The target is the protein with UniProt accession Q9YH85.

Target sequence: ASCIVSGYGHYLTFDGFSFDFQSSCALVLCTTIHGACERSDTFPTFTVTVTAKNEDRDTSLACVVKQVEVEVFNYYIVIHRAYKYTVMINNERLYLPLKLGQGKVNIFAFGFHIVVETDFGLKVVYDWKTFLSVTIPRSFQNLTYGLCGRYNGNPDDDLVAAGGTPRFGVTDFVQSWAKRDTFCR

Starting antibody Fv, with the heavy chain (HC) and light chain (LC) each numbered sequentially: VH: QVQLVQSGAEVKKPGSSVKVSCKASGYTFWFDFMSWVRQAPGQGLEWIGGIIPELGMTNYNAKFQGRVTITVDKSTTTAYMELSSLRSEDTAVYFCAREPGRIKSLGMDVWGQGTTVTVSS VL: DIQMTQSPSSLSASVGDRVTITCKASQSIDSYLAWYQQKPGKAPKFLIYAASSLQSGVPDRFSGSGSGTDFTLTISSLQPEDFATYFCQQLYDNPYTFGQGTKLEIK

Modelled complex:
């Protein structure tokens, strides 16, 4: 299944629920890490975080995806639109293509996109502008949290806050998945 | 070894559509970025758009957005480009070309032979 | 769109001459530039990738250089089969764009 972020702050969850929200905060799209009791050896753990930038009030200039972060295995991968065709891996800037951990993570350019692939089927695709997709295999059903929802076939329960409680408002939901940045909106 | 073979020349009337095919052989093309490029008589090269078959993603030059559709048929390893609402200035040779994916995006290393599309009333 | 401007638009040279064709991008494209050769009635032929790397099967009299905005293609000793039109192309951003071409005529 795929979760999509597109222009104008549009989000489409794994279960097909869609919502709009414009924020400059770093937001957790998809994570397998929720709470202290995560099962570390049952399945690979990862977190994908998106940071958007609002250009102005004119919707014709649309919100851009400024930065994508992928945490997986022992790698912290930062993809920033200002540094096309490079990535930061554990605070070192490297040029594409990259093969990490003997193929556990592959990062490469493909058309107008950067692709991050793992050996367990996580795929992150980013066009350096407004489009981001996160694809995970079916084996992650009911194992994910974040703005991309629960991946359980029910779009009605995708608005689960980071604290684990349902939220009825998109604003509270999105803000609950914001990483701590006291100066972002 | 890798070849792209295109469909034959077309003569079309203004306002109609044309669909050009590009069959890949000698490899599995869904790992490529497959592009369409046109060249009007005596003119330079103009990129129309492309598709990543593996990801099902298309990109179009904004100049052609709304008039062009690029698709693939994985079972026949064939890419298609359909251009609608044809005008006389669409008269050109249309090329498909591939850029290898997954290793490094470096350029269009294999080109089809070209398909002449003539638009006249 | 990133504009690619080639110069000269055409040139005439003799067999054995050294020729240089330039390509200028309207913004930095790092080294994401390719060069192509096109003969009349034929599809373009891929010559140079990553601004300076020679494609397999291309004679070593061809070379490329540059990064950022200014790029050159050089033919060190012109041969009769080298008359053609040459195009640069940026692969940095959507849409892909080509230079307007440089027609090389051999006397």
């Amino acid at each position: 299944a795929s979760c999509i972020v597109s222009g104008y702050g549009h989000y489409l969850t794994f279960d097909g629920f869609s919502f709009d929200f414009q924020s400059s905060c770093a937001l957790v799209l998809c994570t397998t890490i929720h709470g202290a009791c995560e099962r570390s050896d049952t399945f690979p753990t990862f977190t994908v975080t998106v940071t958007a930038k609002n250009e102005d009030r004119d919707t014709s200039l649309a919100c851009v995806v400024k930065q994508v972060e992928v945490e997986v295995f022992n790698y912290y991968i930062v993809i920033h639109r200002a540094y096309k065709y490079t990535v930061m891996i554990n605070n070192e800037r490297l040029y594409l293509p990259l093969k990490l951990g003997q193929g556990k993570v592959n990062i490469f350019a493909f058309g107008f996109h950067i692709v991050v692939e793992t050996d367990f089927g996580l795929k992150v695709v980013y066009d350096w502008k407004t489009f981001l997709s996160v694809t995970i295999p079916r084996s992650f059903q009911n194992l994910t949290y974040g703005l991309c929802g629960r991946y359980n076939g029910n779009p009605d329960d995708d608005l689960v806050a980071a604290g684990g409680t349902p939220r009825f408002g998109v604003t509270d939901f999105v803000q609950s998945w914001a990483k701590r940045d006291t100066f972002c909106r | 070894q890798v070849q792209l073979v295109q469909s034959g020349a077309e003569v079309k009337k203004p306002g109609s559509s044309v669909k050009v095919s590009c069959k890949a052989s000698g490899y599995t093309f869904w790992f490529d970025f497959m592009s369409w490029v046109r060249q009007a008589p005596g003119q330079g090269l103009e990129w129309i758009g492309g598709i990543i078959p593996e990801l099902g993603m298309t990109n179009y030059n904004a100049k052609f957005q709304g008039r062009v559709t690029i698709t693939v048929d994985k079972s026949t390893t064939t890419a298609y480009m359909e251009l609608s609402s044809l005008r006389s200035e669409d008269t050109a040779v249309y090329f498909c070309a591939r850029e290898p994916g997954r290793i490094k995006s470096l350029g269009m290393d294999v080109w089809g032979q070209g398909t002449t599309v003539t638009v006249s009333s | 769109d990133i504009q690619m401007t080639q110069s000269p638009s055409s040139l005439s040279a003799s067999v054995g001459d050294r020729v240089t064709i330039t390509c200028k991008a309207s913004q930095s494209i790092d080294s994401y530039l390719a060069w192509y050769q096109q003969k009349p009635g034929k599809a373009p032929k891929f010559l140079i990738y990553a601004a300076s790397s020679l494609q397999s099967g291309v004679p070593d009299r061809f070379s490329g250089s540059g990064s950022g905005t200014d790029f050159t293609l050089t033919i060190s000793s012109l041969q009769p089969e080298d008359f053609a039109t040459y195009f640069c192309q940026q692969l940095y951003d959507n849409p892909y764009t080509f230079g307007q071409g440089t027609k090389l005529e051999i006397k």

Nothing here has been measured at the bench; the structures and the effects on binding are all a model's predictions.

The predicted consequence of HC N59D is preserved binding, so the starting design remains the reference, the best design so far and the one each new variant is built on. This CDR-H2 position lies against target F112 as either asparagine or aspartate. Elsewhere, HC I52 picks up target H113, and LC D93 loses its salt bridge to target K129. The two side chains are nearly the same shape, which may matter more than charge for this contact.

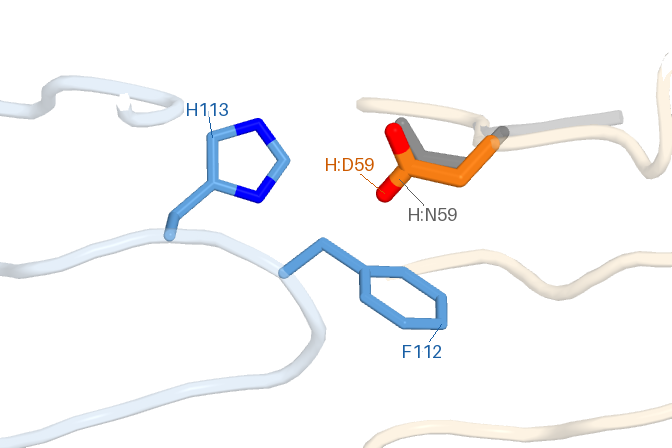
HC N59D beside target F112 and H113, with the old side chain in gray, the new one in orange and target residues in blue. These views use one predicted model apiece and draw its polar contacts as dashes; the text goes by what most predictions agree on, which may be fewer bonds.

The LC Y96V variant will presumably show far weaker binding than the reference. In CDR-L3, the tyrosine rests against target F112, as do HC F33, HC W47, HC N59 and LC N94. With valine, the model cannot place the binder reliably, so there are no new contacts to interpret. A reasonable inference is that a short, branched side chain leaves a gap in the enclosure around that phenyl ring. The tyrosine stays.

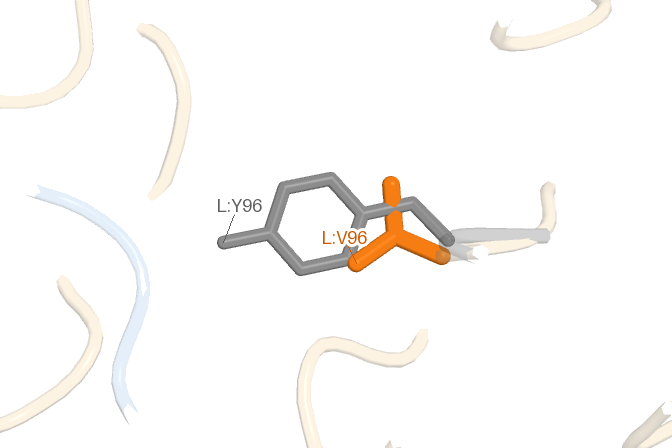
LC Y96V, with the old binder overlaid on the new pose and no target residue within drawing range.

If the binder undergoes HC D32W, its complex with the target is expected to form about as readily, and the reference is unchanged. Both aspartate and tryptophan only graze target F110 from this CDR-H1 position. The changes are around it: HC F33 gains target F110, HC I52 gains target H113, and HC R102 makes a backbone-to-backbone hydrogen bond with target A109. The salt bridge from LC D93 to target K129 is lost, possibly offsetting those gains.

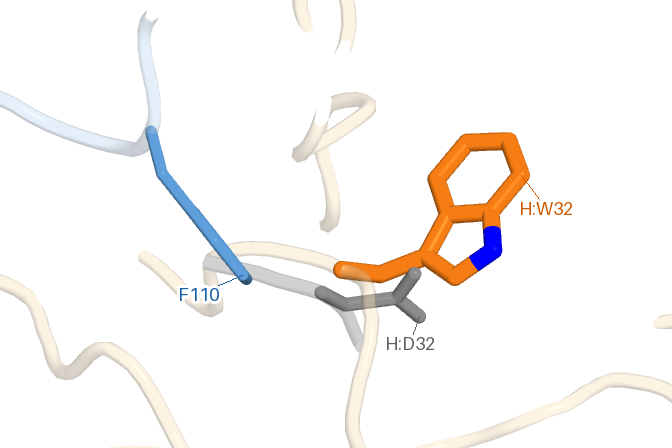
HC D32W shown with target F110.

The HC D32Y mutant should, by prediction, bind the target more avidly than the reference, and it becomes the new reference. Tyrosine also makes only glancing contact with target F110. It brings the same gains at HC F33, I52 and R102 as tryptophan does, this time without the loss of the salt bridge. The benefit therefore looks indirect, perhaps from an aromatic ring settling the neighboring loops against the target. Since tryptophan gives no net gain, removing the charge or adding a ring cannot be the whole explanation.

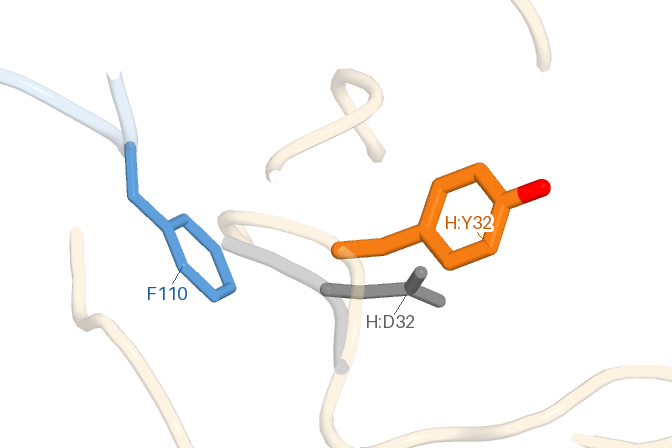
HC D32Y shown with target F110.

The HC I52Y form of the binder is modelled to grip the target far less tightly and is dropped. The CDR-H2 isoleucine sits against target F110 and H113, whereas the tyrosine version has no dependable binding pose. This looks like a snug site that suits a compact aliphatic group and has little room for a long, rigid ring.

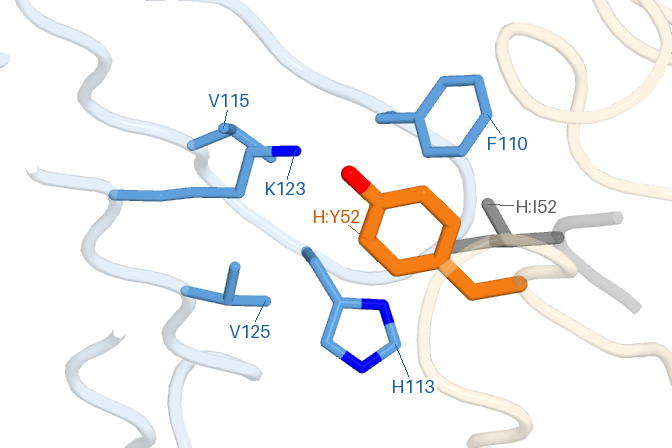
HC I52Y with target F110, H113, V115, K123 and V125.

The model says HC S105A leaves the interface about as strong as before, so it is not carried forward. Neither serine nor alanine keeps a consistent contact with the target from this CDR-H3 position. Over in CDR-H2, HC I52 gains target G111 and HC L55 gains target K123, while HC E54 loses its salt bridge to that lysine. The serine hydroxyl appears to be dispensable.

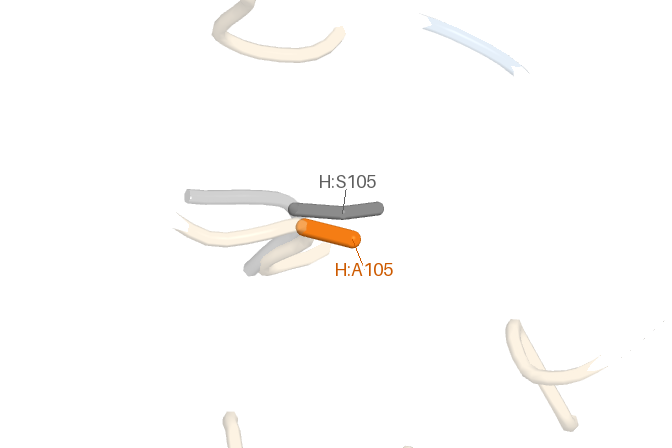
HC S105A, with no target residue near enough to be drawn.

For HC F33S, the computed consequence is greatly weakened binding. In the reference, this CDR-H1 phenylalanine spans target F110, G111 and F112, where a strand runs into a loop. With serine, the model settles on no trustworthy pose. Glycine leaves its backbone open to a flat ring, and the flanking phenylalanines offer hydrophobic surface that a small polar side chain probably cannot cover. HC F33 is retained.

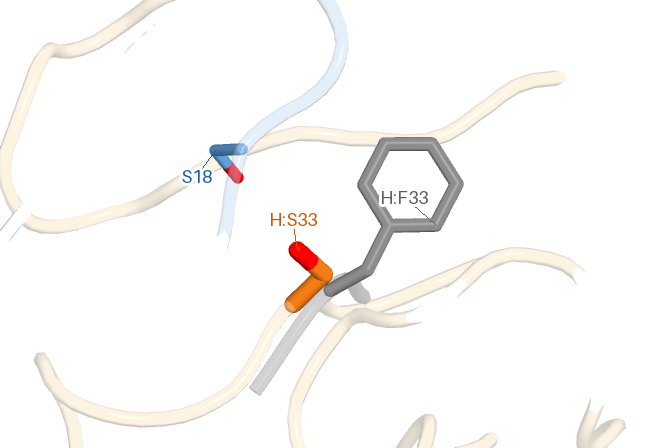
HC F33S with target S18, the old binder overlaid on the new pose.

The HC S105P variant is expected to show stronger binding than the reference and takes its place. Where serine has no lasting contact, proline leans on target Y85. Nearby, HC I103 now meets target P97 and forms a backbone-to-backbone hydrogen bond with target A109. Proline offers a nonpolar ring and restricts the backbone, so it may both fill space and hold CDR-H3 in a shape that pairs with the target strand. That would fit the neutral result for alanine, which has no such ring.

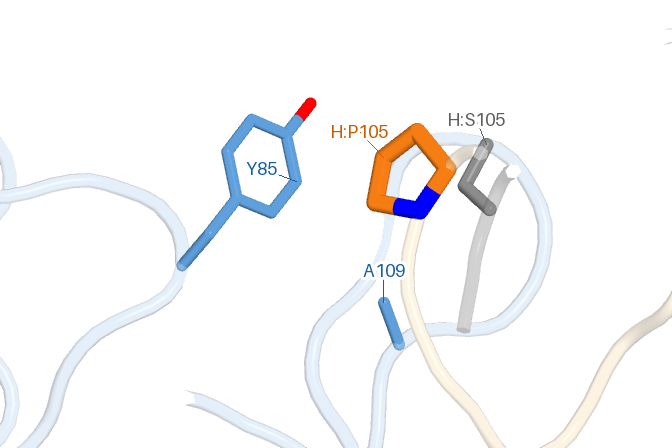
HC S105P with target Y85 and A109.

If the binder takes on HC M57V + HC R102M, its complex is predicted to form much less readily, and neither mutation is kept. In CDR-H2, HC M57 reaches target H113, V125 and F131, but the shorter valine keeps only H113. In CDR-H3, methionine preserves the arginine's contacts with target F108 and F110 and its backbone hydrogen bond to target A109, but cannot replace the salt bridge to target E117.

HC F33 also loses target F112 and HC L55 loses target V125, although HC P105 gains target A109 and the LC L91 backbone bonds to target Y85. The missing charge pair and the thinner hydrophobic coverage are both plausible causes, and this variant cannot separate them.

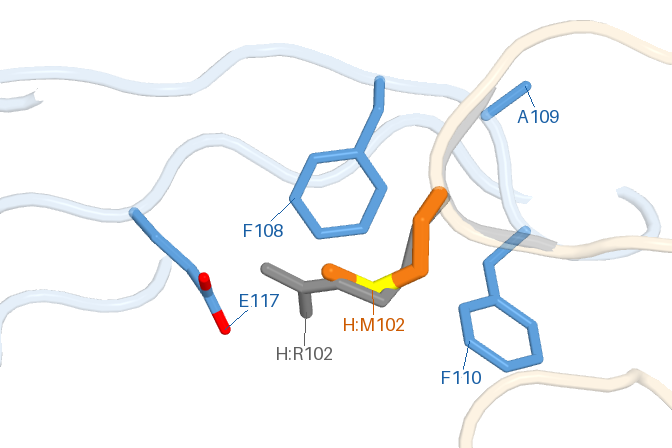
HC R102M with target F108, A109, F110 and E117.

The HC M57Y + LC Y92Q mutant should bind slightly less avidly in the model, so the reference stands. The new HC tyrosine keeps the methionine's contacts with target H113, V125 and F131 and adds a hydrogen bond to target S133, while HC K104 gains target P97. In CDR-L3, glutamine retains the backbone hydrogen bonds to target K84 and Y85 but loses the packing that LC Y92 provides against both. Losing that aromatic surface may outweigh the new hydrogen bond, though neither mutation is tested alone.

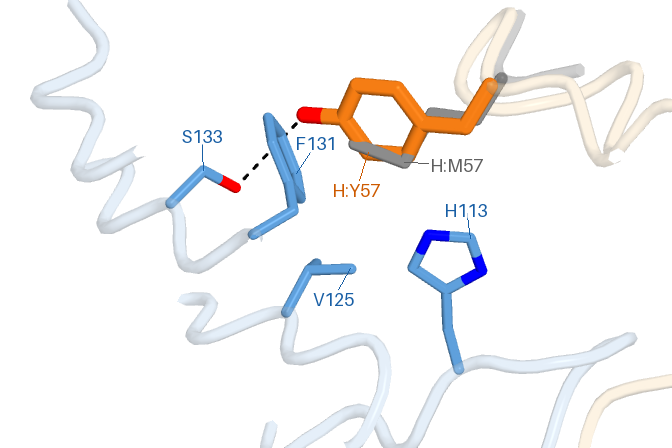
HC M57Y with target H113, V125, F131 and S133.

The HC M57V + LC Y32F form is predicted to hold the target a little less tightly and is also set aside. Valine only brushes target H113 and gives up the methionine's reach to target V125 and F131. In CDR-L1, phenylalanine lies against target Y85 just as tyrosine does, so the visible loss is on the HC side. The same valine appears in the much poorer HC M57V + HC R102M variant. That suggests the arginine's removal accounts for much of the larger drop, either directly or in combination with the valine.

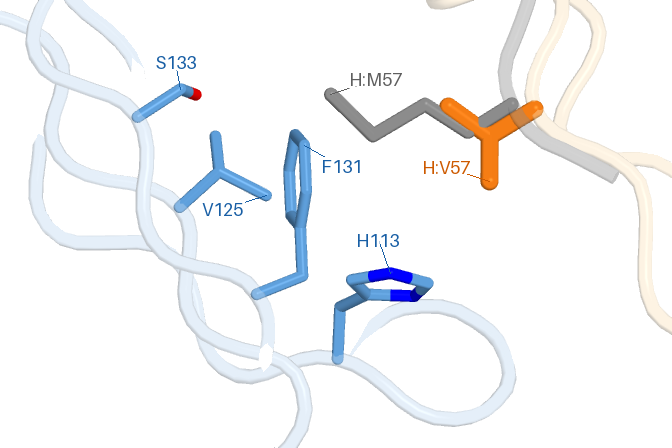
HC M57V with target H113, V125, F131 and S133.

The model says HC F31S + HC M57L slightly strengthens the interface, and both mutations go into the reference. In CDR-H1, position 31 only skims target F110 as either phenylalanine or serine. Leucine at HC 57 holds on to target H113 and F131 but no longer reaches target V125. These contacts do not explain the gain. Leucine's lower flexibility or the removal of a little-used hydrophobic ring could help, but neither mutation can take the credit alone.

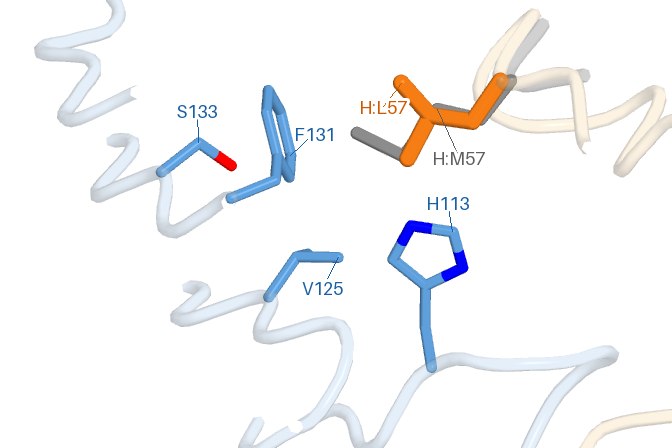
HC M57L with target H113, V125, F131 and S133.

The expected consequence of HC I52Q + LC Y32M is much weaker binding, so the pair is discarded. Glutamine keeps the isoleucine's contact with target F110 but loses target H113, while methionine still meets target Y85 in place of the tyrosine. Around them, HC L55 shifts from target V125 to K123, HC I103 loses target P97, LC Y92 stops packing against target K84, and HC K104 gains target Y85. A polar amide in a hydrophobic site and a flexible chain in place of a ring could each loosen the fit, and their shares are unknown.

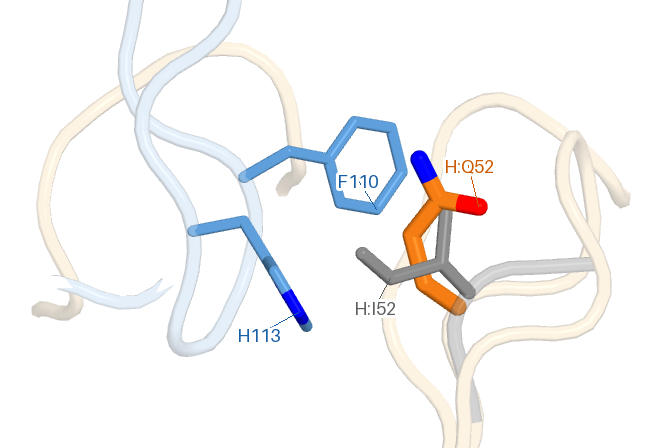
HC I52Q with target F110 and H113.

The HC P105V + LC N94M variant will presumably bind far more weakly than the reference and is not adopted. Valine loses the proline's contact with target Y85 and finds no stable substitute. In CDR-L3, methionine sits against target F112 as the asparagine does. CDR-H3 contacts are reshuffled: HC R102 loses target F110, HC I103 loses target P97, and HC K104 gains target Y85 and A109. This fits the idea that proline organizes the loop, although the longer methionine could also be crowding target F112.

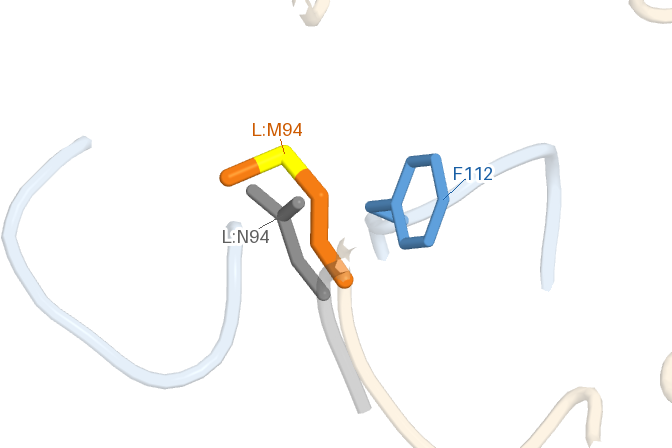
LC N94M with target F112.

The best design overall carries HC F31S + HC D32Y + HC M57L + HC S105P with an unchanged LC. It is predicted to bind far better than the starting design, and its interface is modelled with confidence.

Final sequence: VH: QVQLVQSGAEVKKPGSSVKVSCKASGYTFWSYFMSWVRQAPGQGLEWIGGIIPELGLTNYNAKFQGRVTITVDKSTTTAYMELSSLRSEDTAVYFCAREPGRIKPLGMDVWGQGTTVTVSS VL: DIQMTQSPSSLSASVGDRVTITCKASQSIDSYLAWYQQKPGKAPKFLIYAASSLQSGVPDRFSGSGSGTDFTLTISSLQPEDFATYFCQQLYDNPYTFGQGTKLEIK

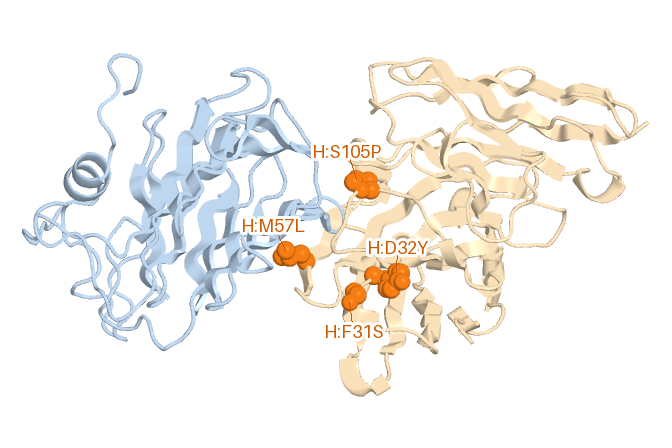
The whole final complex, with the target in pale blue, the binder in pale orange and the side chains that differ from the start as orange spheres.

For this target, the predictions favor close, largely hydrophobic coverage of its F110 to H113 stretch. That means aromatic rings at HC 33 and LC 96 and a compact aliphatic residue at HC 52, with HC W47, HC N59 and LC N94 completing the surroundings of target F112. Aspartate is tolerated at HC 59, and tyrosine at HC 32 seems to help indirectly. HC 57 appears to need enough reach for target H113 and F131, which leucine supplies, while HC L55 covers target V125.

In CDR-H3, the favored arrangement has the backbones of HC R102 and I103 bonded to target A109, the arginine paired with target E117, and proline at HC 105 against target Y85. The rings of LC Y32 and LC Y92 meet that same target tyrosine.

The predictions argue most directly against small side chains at HC 33 or LC 96 and a bulky ring at HC 52. With less certainty, because the evidence comes from paired mutations, they also discourage a polar residue at HC 52, valine at HC 57, and giving up the HC 102 charge, the HC 105 proline or the rings at LC 32 and LC 92.